The starting design was a 90-residue helical minibinder against TsaE, a tRNA threonylcarbamoyladenosine biosynthesis protein from Epsilonproteobacteria. All structures and changes in binding described here were predicted, not measured.

Target sequence: MEAPLEGLMSVAEQMKEIFPDDAVIFLRGNLAAGKTTLTKALAKVKGCSDEVTSPTFSIQQIYDNGLYHYDLYQCPNEKFMAMGLLESLEEPGWHLIEWGDEALENLLRMHGFYVAVVEITPKEGKRQYKVTTDA

Starting binder: SRRAFREIIRKLRSAMREIGIDDEEFNRLLDRLERDEELSPPDLALLREAADRLLAKVESSGASPEESREFRFYLYLLLFLVRRRARRRQ

Predicted complex (target, then binder):
Amino acid sequence: MEAPLEGLMSVAEQMKEIFPDDAVIFLRGNLAAGKTTLTKALAKVKGCSDEVTSPTFSIQQIYDNGLYHYDLYQCPNEKFMAMGLLESLEEPGWHLIEWGDEALENLLRMHGFYVAVVEITPKEGKRQYKVTTDA
Amino acid sequence: SRRAFREIIRKLRSAMREIGIDDEEFNRLLDRLERDEELSPPDLALLREAADRLLAKVESSGASPEESREFRFYLYLLLFLVRRRARRRQ
């Protein structure tokens, strides 16, 4: 399903209604600040108490209440696998992936993970969020 | 799916041939996996030990970065899927 969503907290609340309890969510788009801001909003709707910060050298950040955040900018897929992160994706909760490529996305869909894509684009001084799930 | 699993094994064997690395026990265990045999916990340990030997051989091989990445990708994917199958039957 695809929906252009405006307003950050409205987006996060709608995602909570759309996504199952266990999901892998790819964050796409060229607005780096928008991805971090969305992650903070998702943490709030999940009821996370931990402070959301950008990872610097850690590829994975783990928050309470089942929220996981991955930054794969400098992490090729074989390194992702070697670090045991594929097993980490099996933990219950939402797994937010920045900079994940299409090969990883397709691999996860092929092997039974629920996958969604959130595409963040600029729109008239605001941000538009397009949410795409499996058909 | 069984077809996707067998394709991973075929890709892994191809990558090993391209690099010129081999391991007799790894190949034996791959043959059993290709026949859809379930590996016991001792066999899973043997599979991991053989995988570690192959990773060391890749490092000393002269494989291109691309060849090394492809081998590692399919190796770790195989190990993940085998362990996942074992966990789901417990």

The binder lay against a largely helical surface, mainly through its own helix 4. At one end, binder R69 and R72 rested on target E78. In the middle, F73, Y76, L77, F80 and L81 covered a patch that included target M81, A82, L86, L107, H111 and F113. At the other end, R83, R84 and R87 formed salt bridges with target E87 and E90. From helix 1, A4 reached target M110.

Each mutant was made from the template, meaning the best design up to that point. Mutations always refer to the binder.

## Mutant 1: F73N and Y76V

F73 had touched target N77, M81 and L107, while Y76 covered target M81 and A82. The mutant was predicted to bind less tightly than the template and was dropped. It could not be placed reliably on the target. Removing both rings probably left M81 poorly covered, though neither mutation was tested alone.

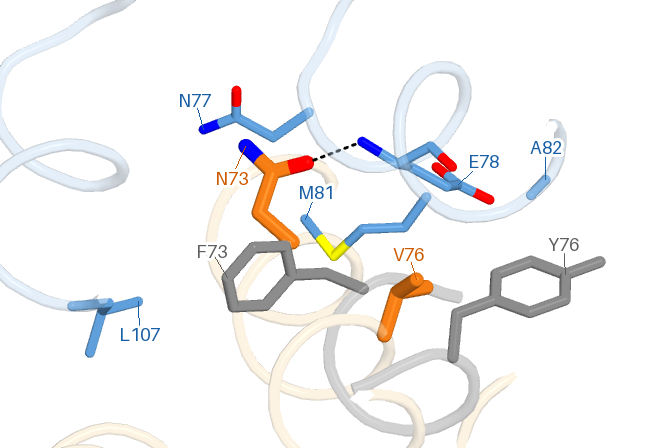
F73N and Y76V near target N77, E78, M81, A82 and L107, with old side chains in gray, new ones in orange and target residues in blue. Only one of the repeated predictions is pictured each time, with dashes for its possible hydrogen bonds; the discussion ignores those that don't recur across predictions.

## Mutant 2: A4N and F73V

A4 had rested on target M110, and F73 on target N77, M81 and L107. Carrying these mutations, the design was predicted to be a stronger binder and became the template. N4 had no persistent contact, V73 met target E78 and M81, and binder L77 gained target H111. A compact hydrophobic residue at 73 may have let the helix settle better, but the mutations could not be credited separately.

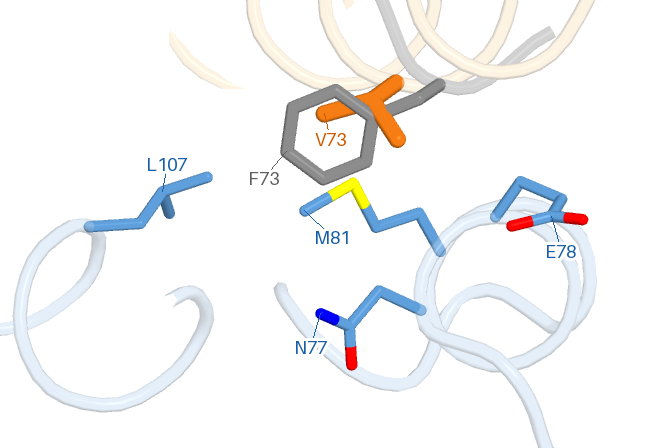
F73V beside target N77, E78, M81 and L107.

## Mutant 3: R72I

R72 had leaned on target E78 without a salt bridge. Predicted affinity improved, and R72I was carried forward. I72 kept the E78 contact, and binder V73 gained target N77. Isoleucine probably offered a firmer surface to the glutamate's carbon chain than the flexible arginine had.

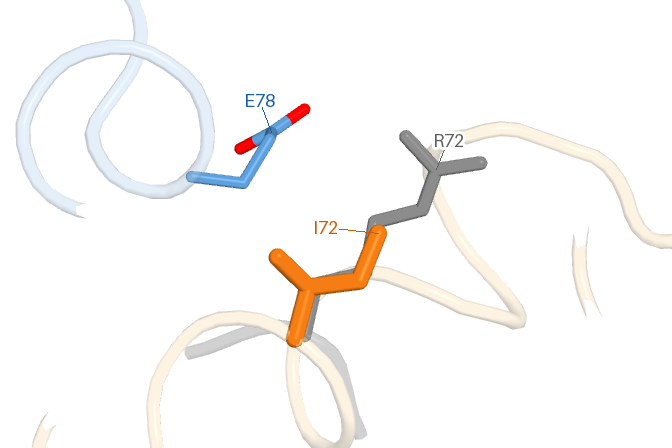
R72I beside target E78.

## Mutant 4: E7K and Y76I

E7, in helix 1, had no lasting target contact, whereas Y76 lay over target M81 and A82. Modelled binding fell sharply, and the template stayed. No dependable binding arrangement emerged. As in mutant 1, a short branched residue had replaced Y76, suggesting that the ring mattered, although both mutants carried a second change.

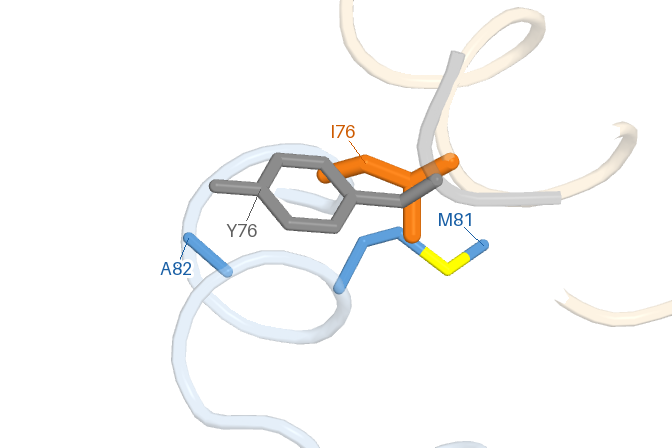
Y76I near target M81 and A82.

## Mutant 5: R84K

In the template, R84 hydrogen-bonded to the backbone of target H111. With lysine there, the binder was expected to grip more loosely, so arginine was retained. K84 formed a salt bridge with target E90 but lost the backbone bond. Charge alone seemed insufficient, perhaps because arginine's broad guanidinium group reached a backbone site that lysine missed.

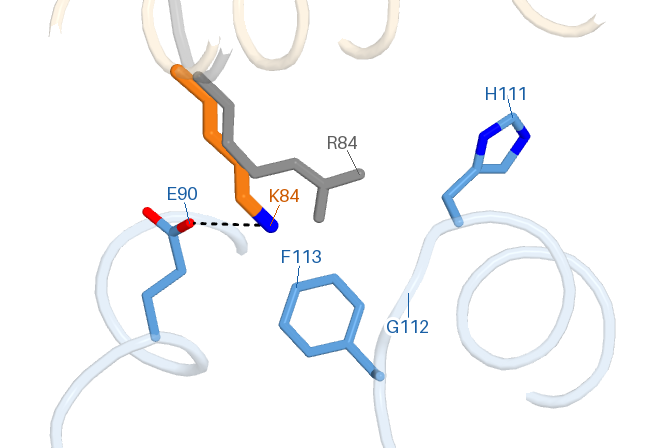
R84K with target E90, H111, G112 and F113.

## Mutant 6: N4D

By this stage, N4 was touching target H111. The mutant ranked about level with the template for predicted binding and was not adopted. D4 made the same contact, so this position appeared indifferent to the choice of amide or acid.

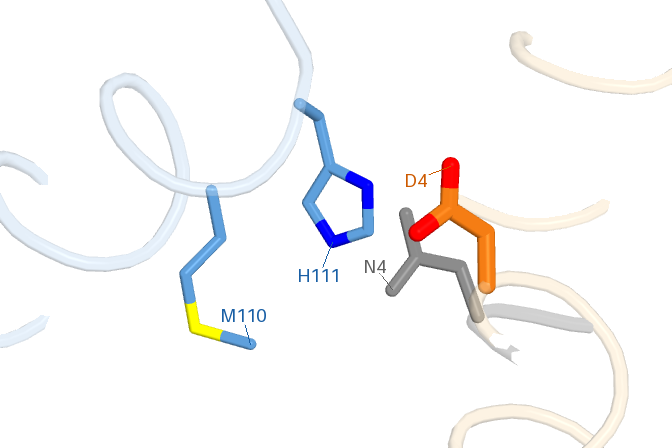
N4D near target M110 and H111.

## Mutant 7: F80Y

F80 sat among target L86, E87, E90 and F113. The modelled complex was about as tight as the template's, and phenylalanine stayed. Y80 kept those neighbours and added a hydrogen bond to E90, while binder L77 gained target M81. The new bond may only have repaid the cost of taking water away from the polar groups.

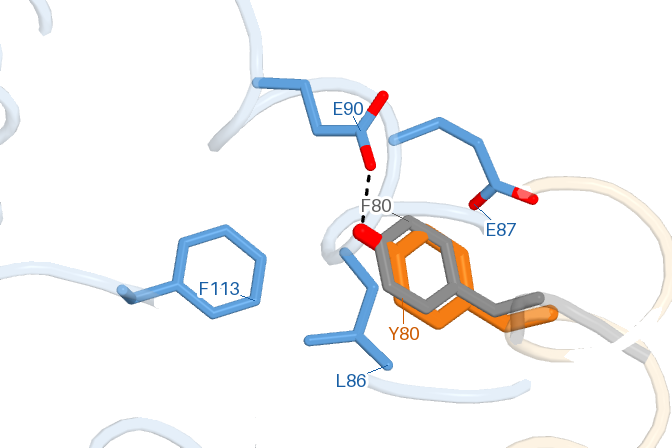
F80Y among target L86, E87, E90 and F113.

## Mutant 8: I8T

I8, in helix 1, had only grazed target H111. With I8T, the design was computed to be a stronger binder and became the template. T8 still only grazed H111, while binder L77 gained target M81 and binder N4 lost H111. These contacts did not clearly explain the gain, since L77 had also reached M81 in mutant 7 without benefit.

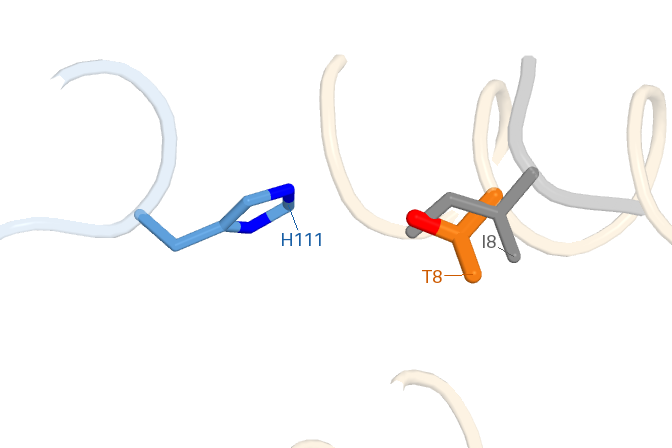
I8T near target H111.

## Mutant 9: F26V and R69A

F26, in helix 2, had no regular contact with the target. R69 lay against target E78 and by now formed a salt bridge with it. Predicted affinity rose, and both mutations were kept. V26 remained off the interface, and A69 still touched E78. The salt bridge appeared dispensable, as exposed ones often are, but either mutation could have supplied the gain.

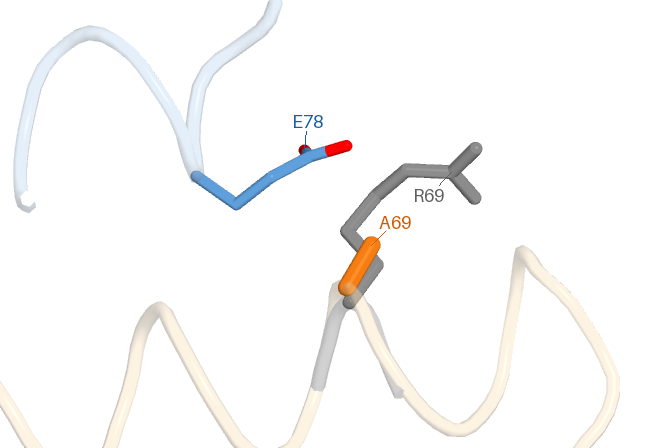
R69A beside target E78.

## Mutant 10: L77G and R84P

L77 had touched target M81, L107 and H111, while R84 lay against target E90 and bonded to the H111 backbone. In the model, binding dropped steeply, and the mutant was discarded. G77 only skimmed M81 and H111, and P84 held no stable contact. The binder shifted, bringing its E7 and Y74 onto target M110 and its V73 onto target L107, while its R87 lost the salt bridge to E90. Glycine and proline both destabilize helices, which probably compounded the loss of the side chains.

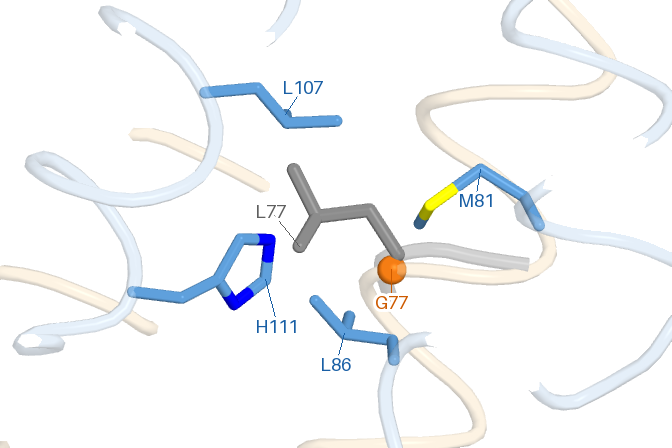
L77G near target M81, L86, L107 and H111.

## Mutant 11: E38D and A69S

E38, in a loop, had no consistent target contact, and A69 rested on target E78. The mutant was expected to grip about as tightly as the template, which was retained. D38 stayed off the interface, and S69 hydrogen-bonded to E78. Again, a polar bond to this glutamate seemed to add little.

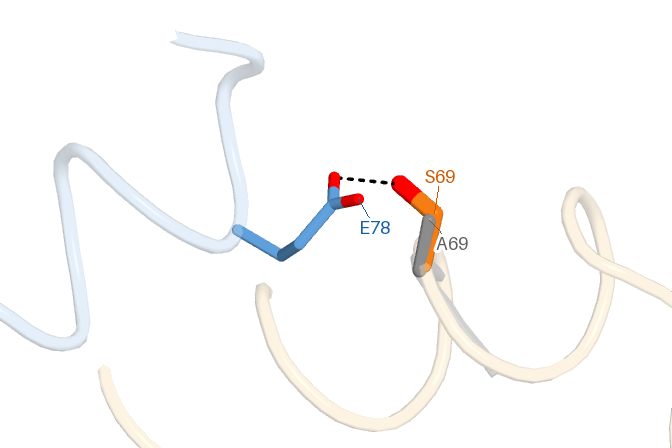
A69S beside target E78.

## Mutant 12: L81Y

Binder L81 had lain against target H111. The mutant ranked far below the template for predicted binding and was set aside. Y81 touched and hydrogen-bonded to H111, and binder R84 gained a salt bridge with target E90. However, R84 lost its bond to the H111 backbone, and binder L77 and N4 lost target L107 and M110, respectively. The larger ring probably pushed its neighbours out of place.

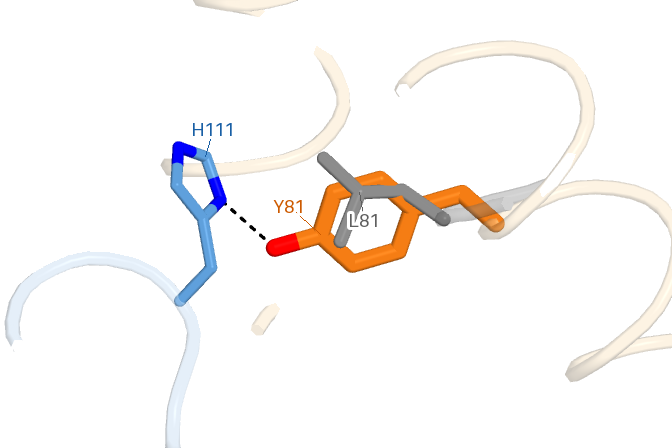
L81Y beside target H111.

## Mutant 13: L77T

L77 spanned target M81, L107 and H111. The complex was predicted to be much weaker than the template's, so leucine stayed. T77 reached only H111, while binder V73 lost target M81 and binder N4 lost target M110. This single mutation isolated the importance of L77: threonine was probably too short and polar to fill the hydrophobic centre.

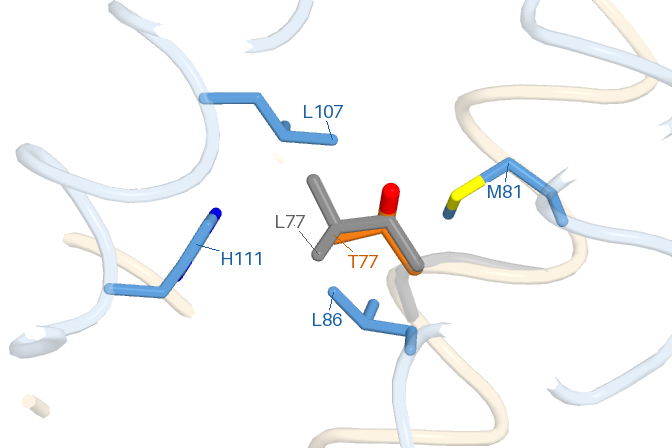
L77T near target M81, L86, L107 and H111.

## Mutant 14: A69L and L81I

A69 had touched target E78, and L81 target H111. With both replaced, the design was predicted to be a far weaker binder and was dropped. L69 kept E78, but I81 only brushed H111. Isoleucine branches closer to the backbone than leucine and may have fitted poorly, though crowding at 69 could not be excluded.

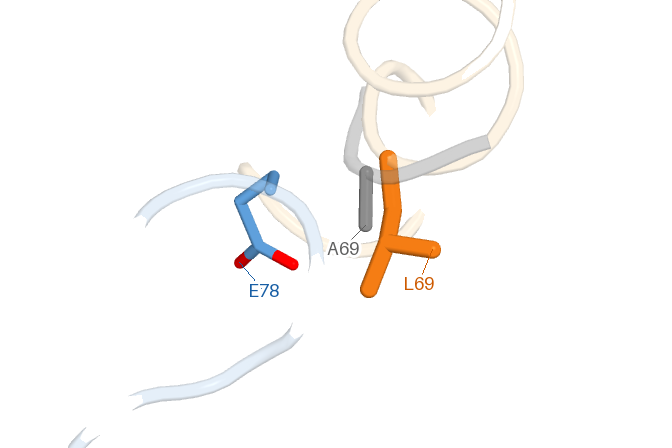
A69L beside target E78.

## Mutant 15: S14V

S14, in helix 1, had no sustained contact with the target. Computed affinity held about steady, and the template was unchanged. V14 had none either, which probably explained the lack of effect.

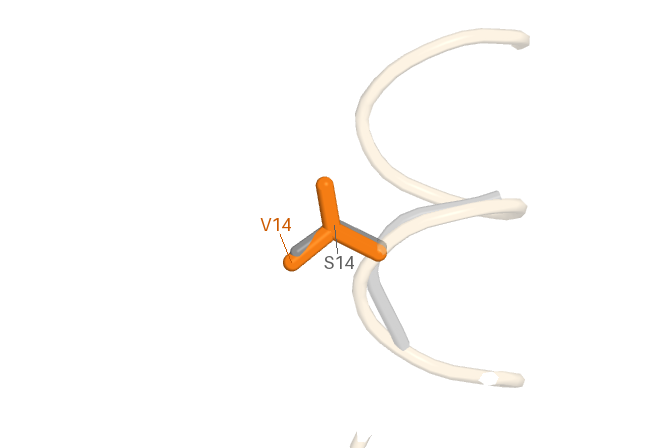
S14V, with no target residue close enough to be drawn.

## Mutant 16: L77Y and F80I

L77 had covered target M81, L107 and H111, and F80 had met target L86, E87, E90 and F113. Modelled binding moved far downward, and neither mutation was kept. The binder's position on the target was too uncertain to assign contacts. Tyrosine may have overfilled one site while isoleucine underfilled the other, but their effects were not separated.

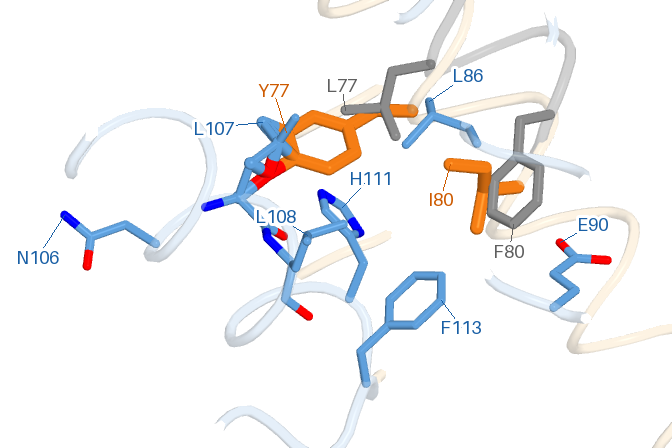
L77Y and F80I near target L86, E90, N106, L107, L108, H111 and F113.

## Mutant 17: K11R

K11, in helix 1, did not regularly touch the target. The mutant was expected to hold on about as tightly as the template and was not adopted. R11 kept the charge and likewise found no lasting partner, presumably leaving the interface as it was.

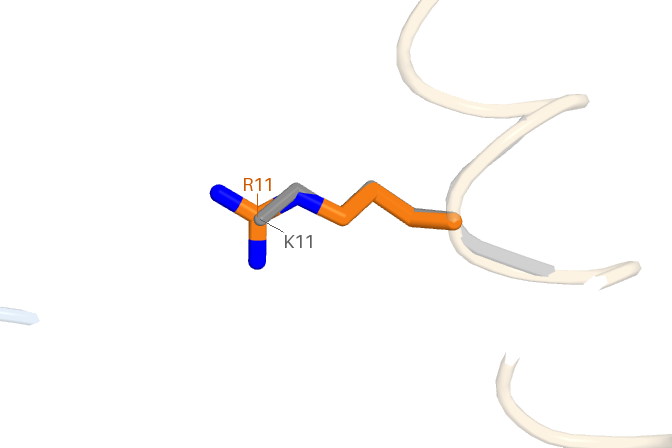
K11R, with no target residue close enough to be drawn.

## The final design

The best design was mutant 9, carrying A4N, I8T, F26V, R69A, R72I and F73V. It ranked far above the start for predicted binding, and its interface was modelled with confidence.

Final binder: SRRNFRETIRKLRSAMREIGIDDEEVNRLLDRLERDEELSPPDLALLREAADRLLAKVESSGASPEESAEFIVYLYLLLFLVRRRARRRQ

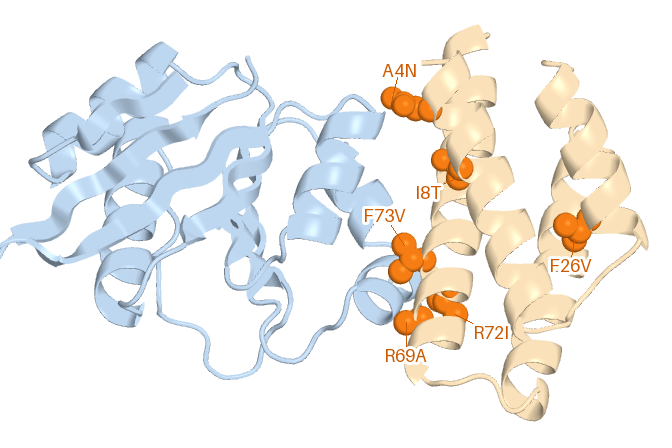
The final complex, with the target in pale blue, the binder in pale orange and side chains that differ from the start as orange spheres.

## What the target wants

The predictions favored a closely fitted hydrophobic face on binder helix 4. The clearest preferences were leucine at 77, across target M81, L107 and H111, and leucine at 81, against H111. Phenylalanine or tyrosine suited position 80, by target L86 and F113. Y76 over target M81 and A82 also appeared worth keeping, though that evidence came only from double mutants.

Near target E78, they favored compact, uncharged residues: isoleucine at 72 and, less certainly, valine at 73 and alanine or serine at 69. At the other end, arginine was preferred to lysine at 84, where it bonded to the H111 backbone. Binder R83 and R87 paired with target E87 and E90 but were never varied. In helix 1, threonine was preferred to isoleucine at 8, and asparagine or aspartate served at 4, with N4 finally bonding to the backbone of target M110.

The predictions argued against shrinking L77, enlarging L81, replacing the rings at 76 and 80 with short branched residues, or putting glycine and proline into helix 4. They also gave no reason to trade hydrophobic fit for an extra hydrogen bond or salt bridge.